Student: The target is a KaiC-like domain-containing protein from a Euryarchaeota archaeon.

Target sequence: MDIDPRIGDVLKSLSINSSVQVRHGANNAFDIIGSVVRPLLLEFGLPGIYISASRAAIEVIDALMEEGIDPSPMHFIDLVSTSTIGGTDVSHTNISFIDSPVMLEAIMLRTMYFQRARPNEQMFVILDSVHALSIYNEPRLLAEYIHTFVNTFRRRNTLSILFTIPDQVAPEVLANMDLYCTELIDRGDLIIG

Starting binder: MSLEEIAEEYGFDEEEIEEIKELGRLFIRRQAAAGYRDLNPDDERSLFNLFIEQLQEVMEEAQ

Tutor: All structures and binding effects here are computed estimates, untested by experiment.

Student: Is predicted binding gained or reduced with L26F and Q31V?

Tutor: Gained, so both carry forward. In binder helix 2, F26 retains leucine's contacts with target E144 and Y145 and also reaches L104 and L141. V31 gives up a faint touch on target P101. The ring plausibly covers more hydrophobic surface, though neither substitution is tested alone.

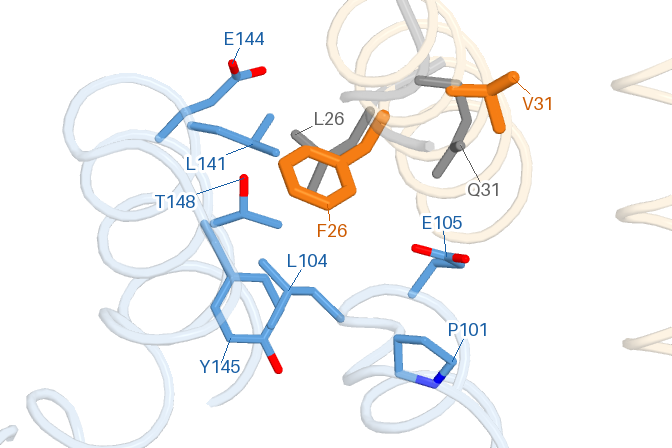
L26F and Q31V near target P101, L104, L141 and Y145, with old side chains gray, new ones orange and target residues blue. Here and below, any dashes link polar atoms that lie close in one sampled model; the text counts only contacts that most of the models share.

Student: Is the F26W, F27Y variant predicted to bind more strongly than the best design so far?

Tutor: No, it appears to bind much more weakly. W26 meets target E105 but loses L141 and E144, while neighboring Y27 rests against E105 as phenylalanine does. Tryptophan may be too bulky here, though the added hydroxyl at 27 could also cost something.

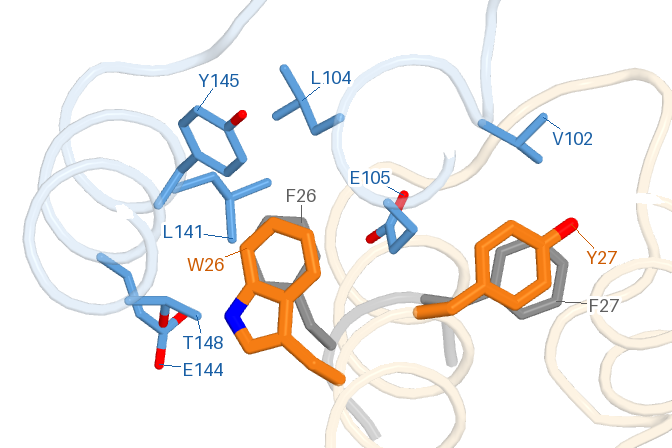
F26W and F27Y near target L104, E105, L141 and Y145.

Student: Consider F12S with E61L. Does the pair raise, lower or preserve predicted binding?

Tutor: Lowers it. The binder's loop residue F12 lies against target R116, which serine only grazes. Position 61, in helix 3, has no steady contact before or after in this comparison, so the lost ring is the likelier cause.

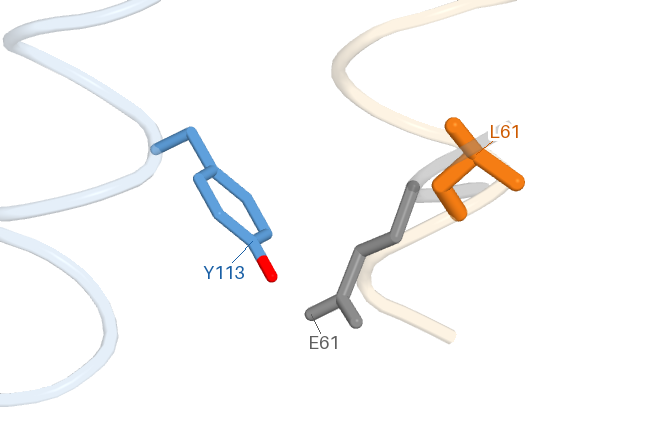
E61L near target Y113.

Student: Would you keep the F51A variant or drop it?

Tutor: Drop it; predicted binding suffers badly. F51, in binder helix 3, sits against target E105 and L109, and with alanine no reliable complex emerges. A methyl group probably leaves that space unfilled.

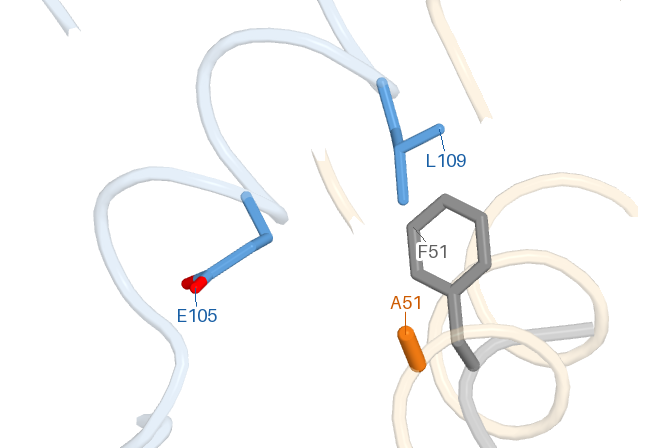
F51A near target E105 and L109.

Student: Is the F51T variant expected to bind less well than the best design so far?

Tutor: Yes, far less well. Threonine loses target E105 and only brushes L109. Taken with alanine, this suggests that binder position 51 needs a large hydrophobic side chain.

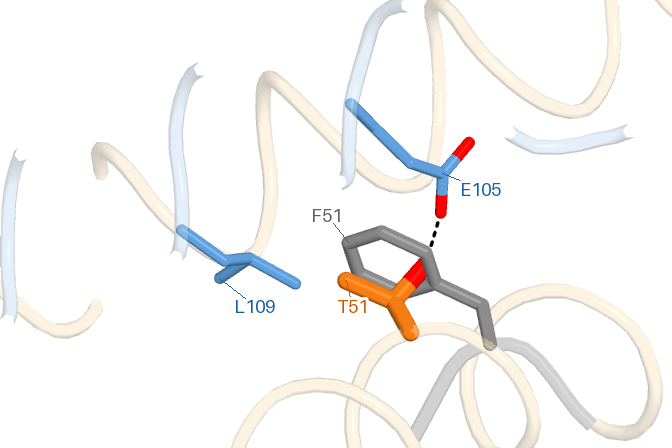
F51T near target E105 and L109.

Student: After Y10F and F26L, does the modeled binder attach better?

Tutor: No, it attaches much less well. Position 10, in binder helix 1, keeps its backbone hydrogen bond to target R116, while leucine at 26 gives up L104 and L141. That supports phenylalanine at 26, although tyrosine's missing hydroxyl may matter too.

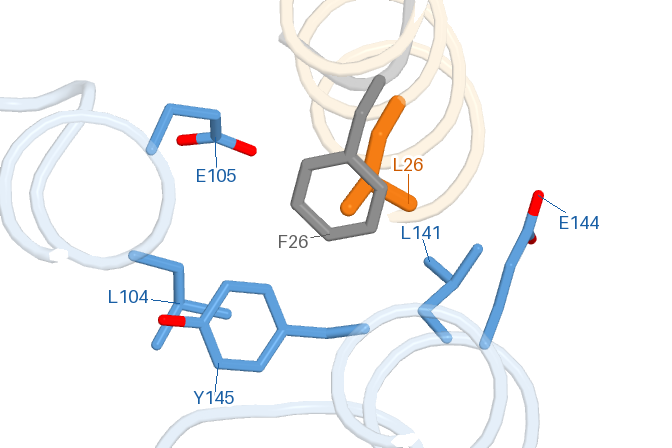
F26L near target L104, L141, E144 and Y145.

Student: Is predicted binding gained or reduced with R30D?

Tutor: Greatly reduced. R30, in binder helix 2, forms a salt bridge with target E105. Aspartate still touches target L141 but puts a negative charge beside E105, and the two acids probably repel.

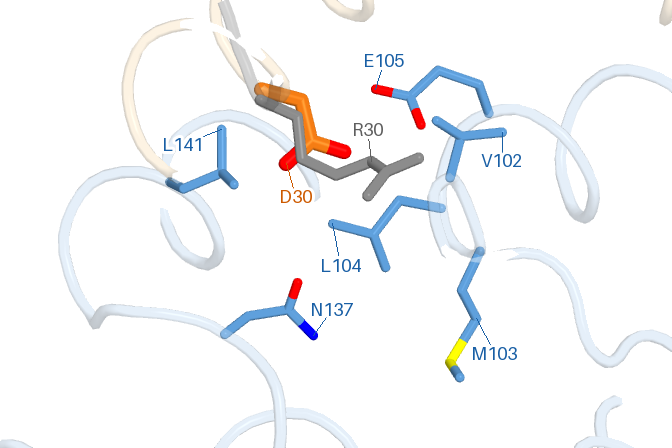
R30D near target E105 and L141.

Student: Is the L23I, F27N variant predicted to bind more strongly?

Tutor: No, it appears far weaker, with no dependable placement on the target. In binder helix 2, L23 nestles against target M108 and L109, and F27 against E105. Isoleucine branches closer to the backbone and asparagine is small and polar, so either could spoil the fit.

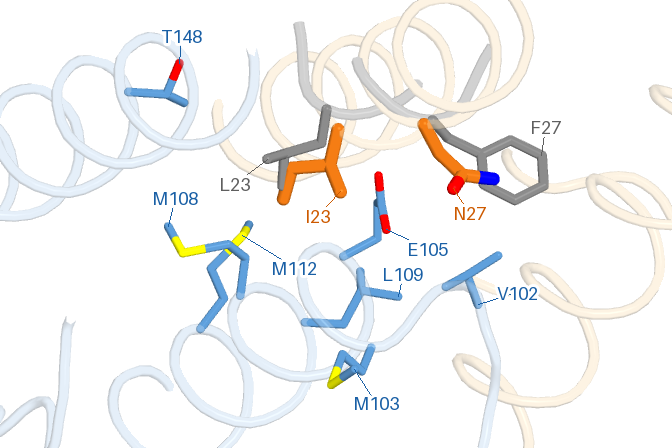
L23I and F27N near target E105, M108 and L109.

Student: Consider E16R with R29A. Does the pair raise, lower or preserve predicted binding?

Tutor: Lowers it sharply, leaving the complex uncertain. Binder helix 2 normally pairs E16 with target R116 and R29 with target E144. The substitutions remove both salt bridges and could set arginine against arginine, but their effects can't be separated.

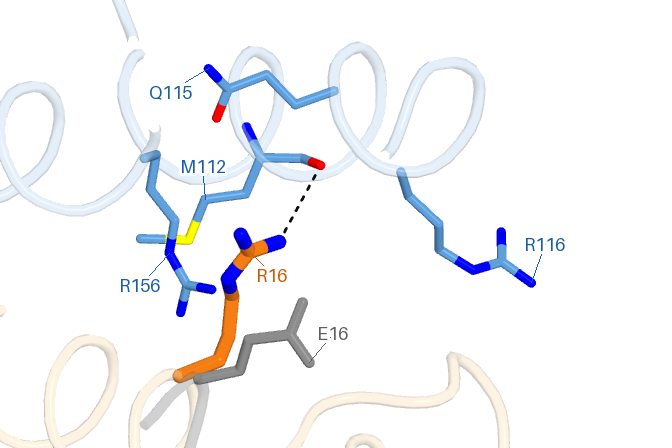
E16R near target M112, R116 and R156.

Student: Would you keep the L55K variant or drop it?

Tutor: Drop it; predicted binding suffers heavily, and no convincing bound arrangement appears. L55, in binder helix 3, touches target L109. Lysine would likely bury a charge in that greasy contact.

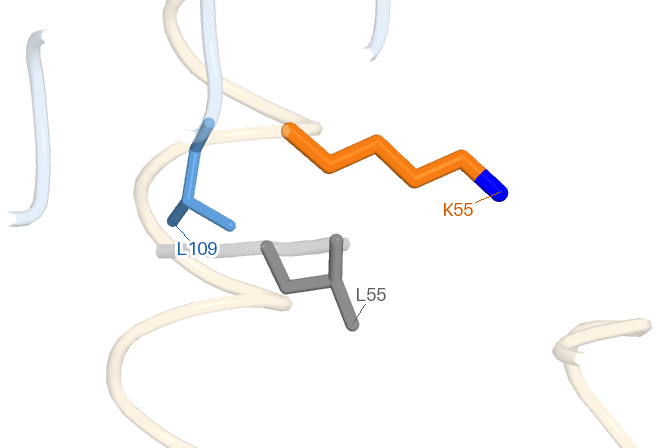
L55K near target L109, with the variant laid onto the earlier design's pose.

Student: Is the V58I, M59F variant expected to bind less well than the best design so far?

Tutor: No, it is predicted to bind better, and both substitutions stay. In binder helix 3, I58 holds target L109 and R110 but loses Y113 in this comparison. F59 keeps methionine's contact with Y113 and adds M112 and R116. The ring's wider coverage may explain the gain, though isoleucine could contribute.

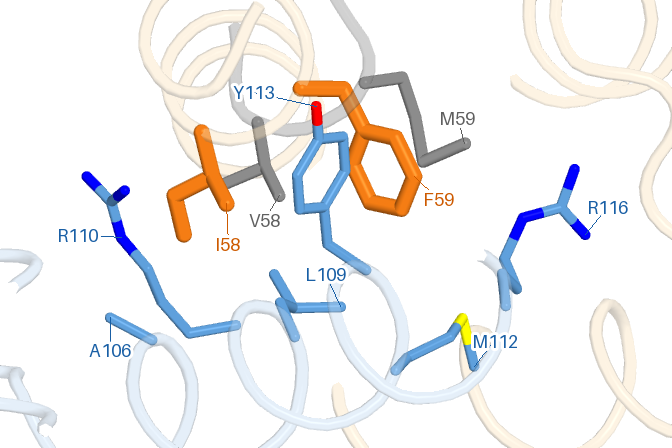
V58I and M59F near target L109, R110, M112, Y113 and R116.

Student: After I20N and F26H, does the modeled binder attach better?

Tutor: No, much less well, and its position becomes unreliable. In binder helix 2, I20 covers target M112, and F26 the patch around L104, L141 and Y145. Both replacements are more polar, which probably suits those surfaces poorly.

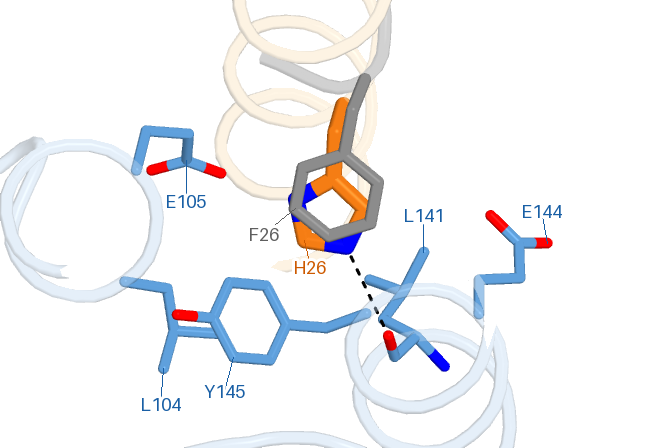
F26H near target L104, L141, E144 and Y145.

Student: Is predicted binding gained or reduced with I20E alone?

Tutor: Strongly reduced, again without a trustworthy complex. Glutamate replaces the binder's hydrophobic contact to target M112 with a charge. Like the asparagine variant, this suggests that position 20 should stay nonpolar.

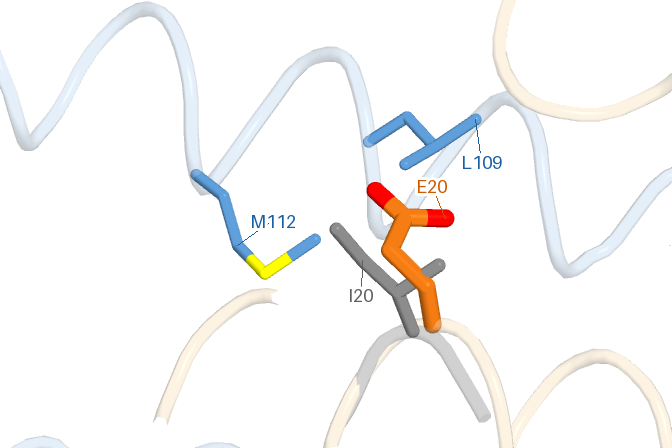
I20E near target L109 and M112.

Student: Is the R30A variant predicted to bind more strongly?

Tutor: No, it appears comparable, so R30 stays. Alanine keeps target L141 but loses V102 and the salt bridge to E105, while binder Y36 picks up V102. The bridge thus seems dispensable, and aspartate's penalty more likely comes from the charge it introduces.

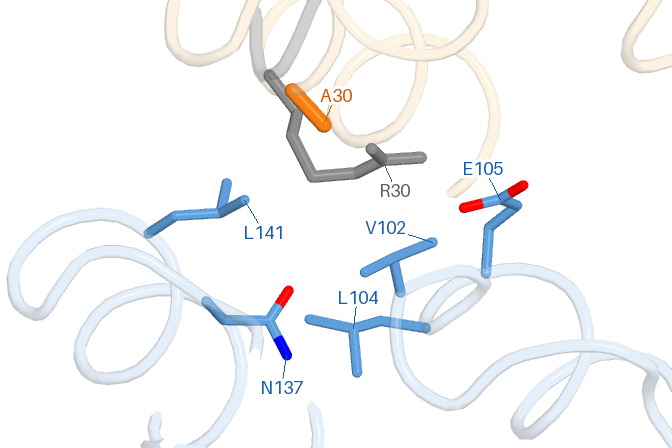
R30A near target V102, E105 and L141.

Student: Consider Q54R with E61A. Does the pair raise, lower or preserve predicted binding?

Tutor: Lowers it greatly. In binder helix 3, R54 trades contact with target A106 for V102 and a salt bridge to D99. A61 loses the bridge that E61 makes to target R110 in this design. Binder E19 and F59 also slip off target M112, so the new bridge apparently can't offset the losses.

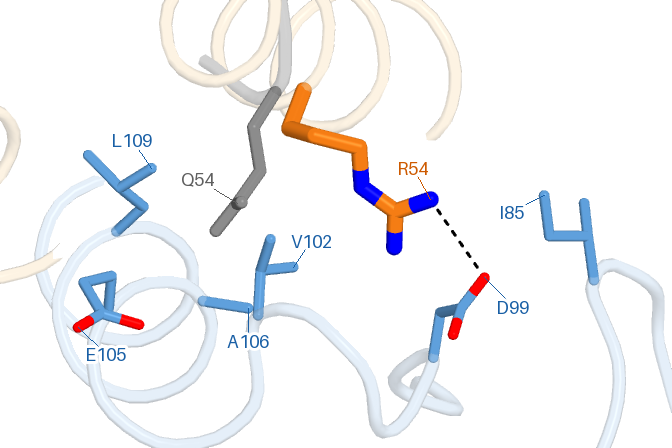
Q54R near target D99, V102 and A106.

Student: Would you keep the A33V variant or drop it?

Tutor: Keep it; predicted binding improves. A33, in binder helix 2, has no steady contact in the best design so far, whereas valine reaches target L141. Its extra methyl groups probably extend the hydrophobic contact beside binder F26, though contacts also shift elsewhere, with binder E15 replacing E22 at target R155.

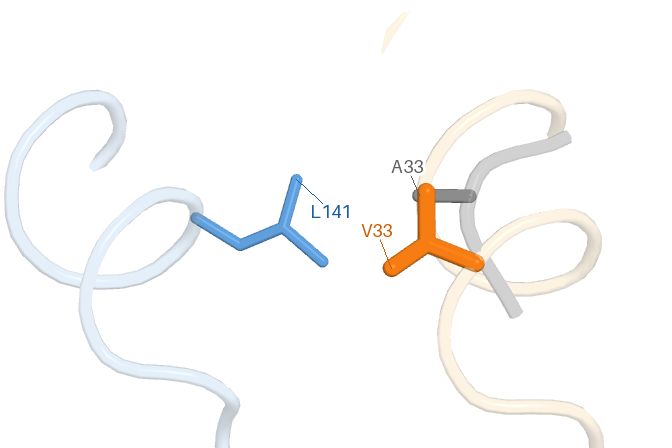
A33V near target L141.

Student: Is the A34Y, L50E variant expected to bind less well than the best design so far?

Tutor: Yes, less well. In binder helix 2, alanine at 34 makes no steady contact, while tyrosine touches target L141 and hydrogen-bonds to the backbone of E138. In helix 3, however, E50 loses leucine's contact with target V102, which may outweigh those additions.

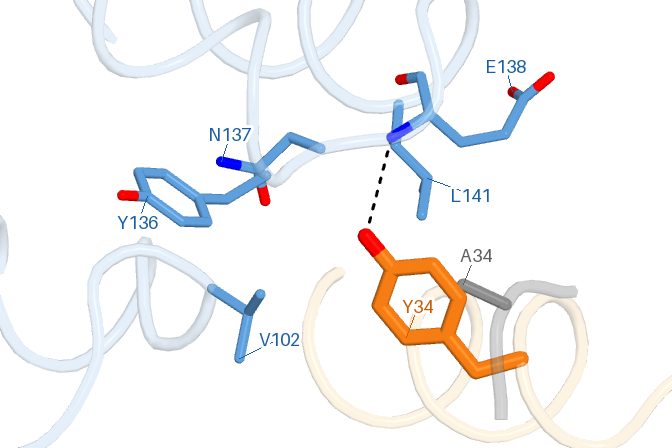
A34Y near target E138 and L141.

Student: After E22K and L50E, does the modeled binder attach better?

Tutor: No, it attaches less well. In binder helix 2, E22 has no steady partner, and lysine brings a positive charge near target R155. E50 again loses target V102. L50E is a suspect common to both variants, but it is never isolated, and repulsion may contribute here.

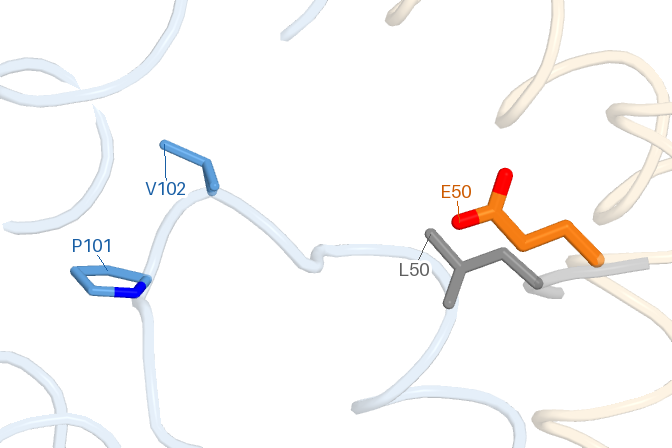
L50E near target P101 and V102.

Student: Which design is best overall, and what does this target want?

Tutor: The best carries L26F, Q31V, A33V, V58I and M59F. It is predicted to bind far better than the start, with a confidently modeled interface.

Final binder: MSLEEIAEEYGFDEEEIEEIKELGRFFIRRVAVAGYRDLNPDDERSLFNLFIEQLQEIFEEAQ

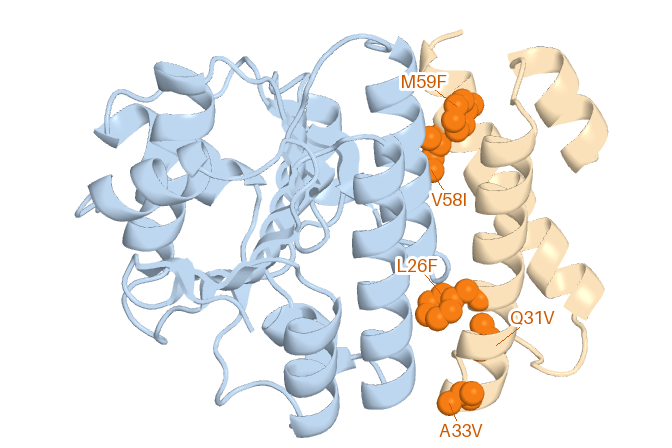
The final complex, with the target pale blue, the binder pale orange and side chains that differ from the start as orange spheres.

Tutor: The predictions favor a hydrophobic core on binder helices 2 and 3. I20, L23, F51 and L55 cover target M108, L109 and M112, with the clearest evidence for a large nonpolar side chain at 51 and no charge at 20 or 55. Binder F26 and V33 suit the patch around target L141, and I58 with F59 suits the stretch from L109 to R116. Paired substitutions also favor retaining binder F12, F27, L50 and Q54.

Around that core, the predictions favor complementary charges: binder E15, E16, E19 and E61 facing target arginines, and binder R29 facing E144. Position 30 accepts arginine or alanine. They disfavor an acid there beside target E105, polar replacements in the core, and probably a ring as large as tryptophan at 26.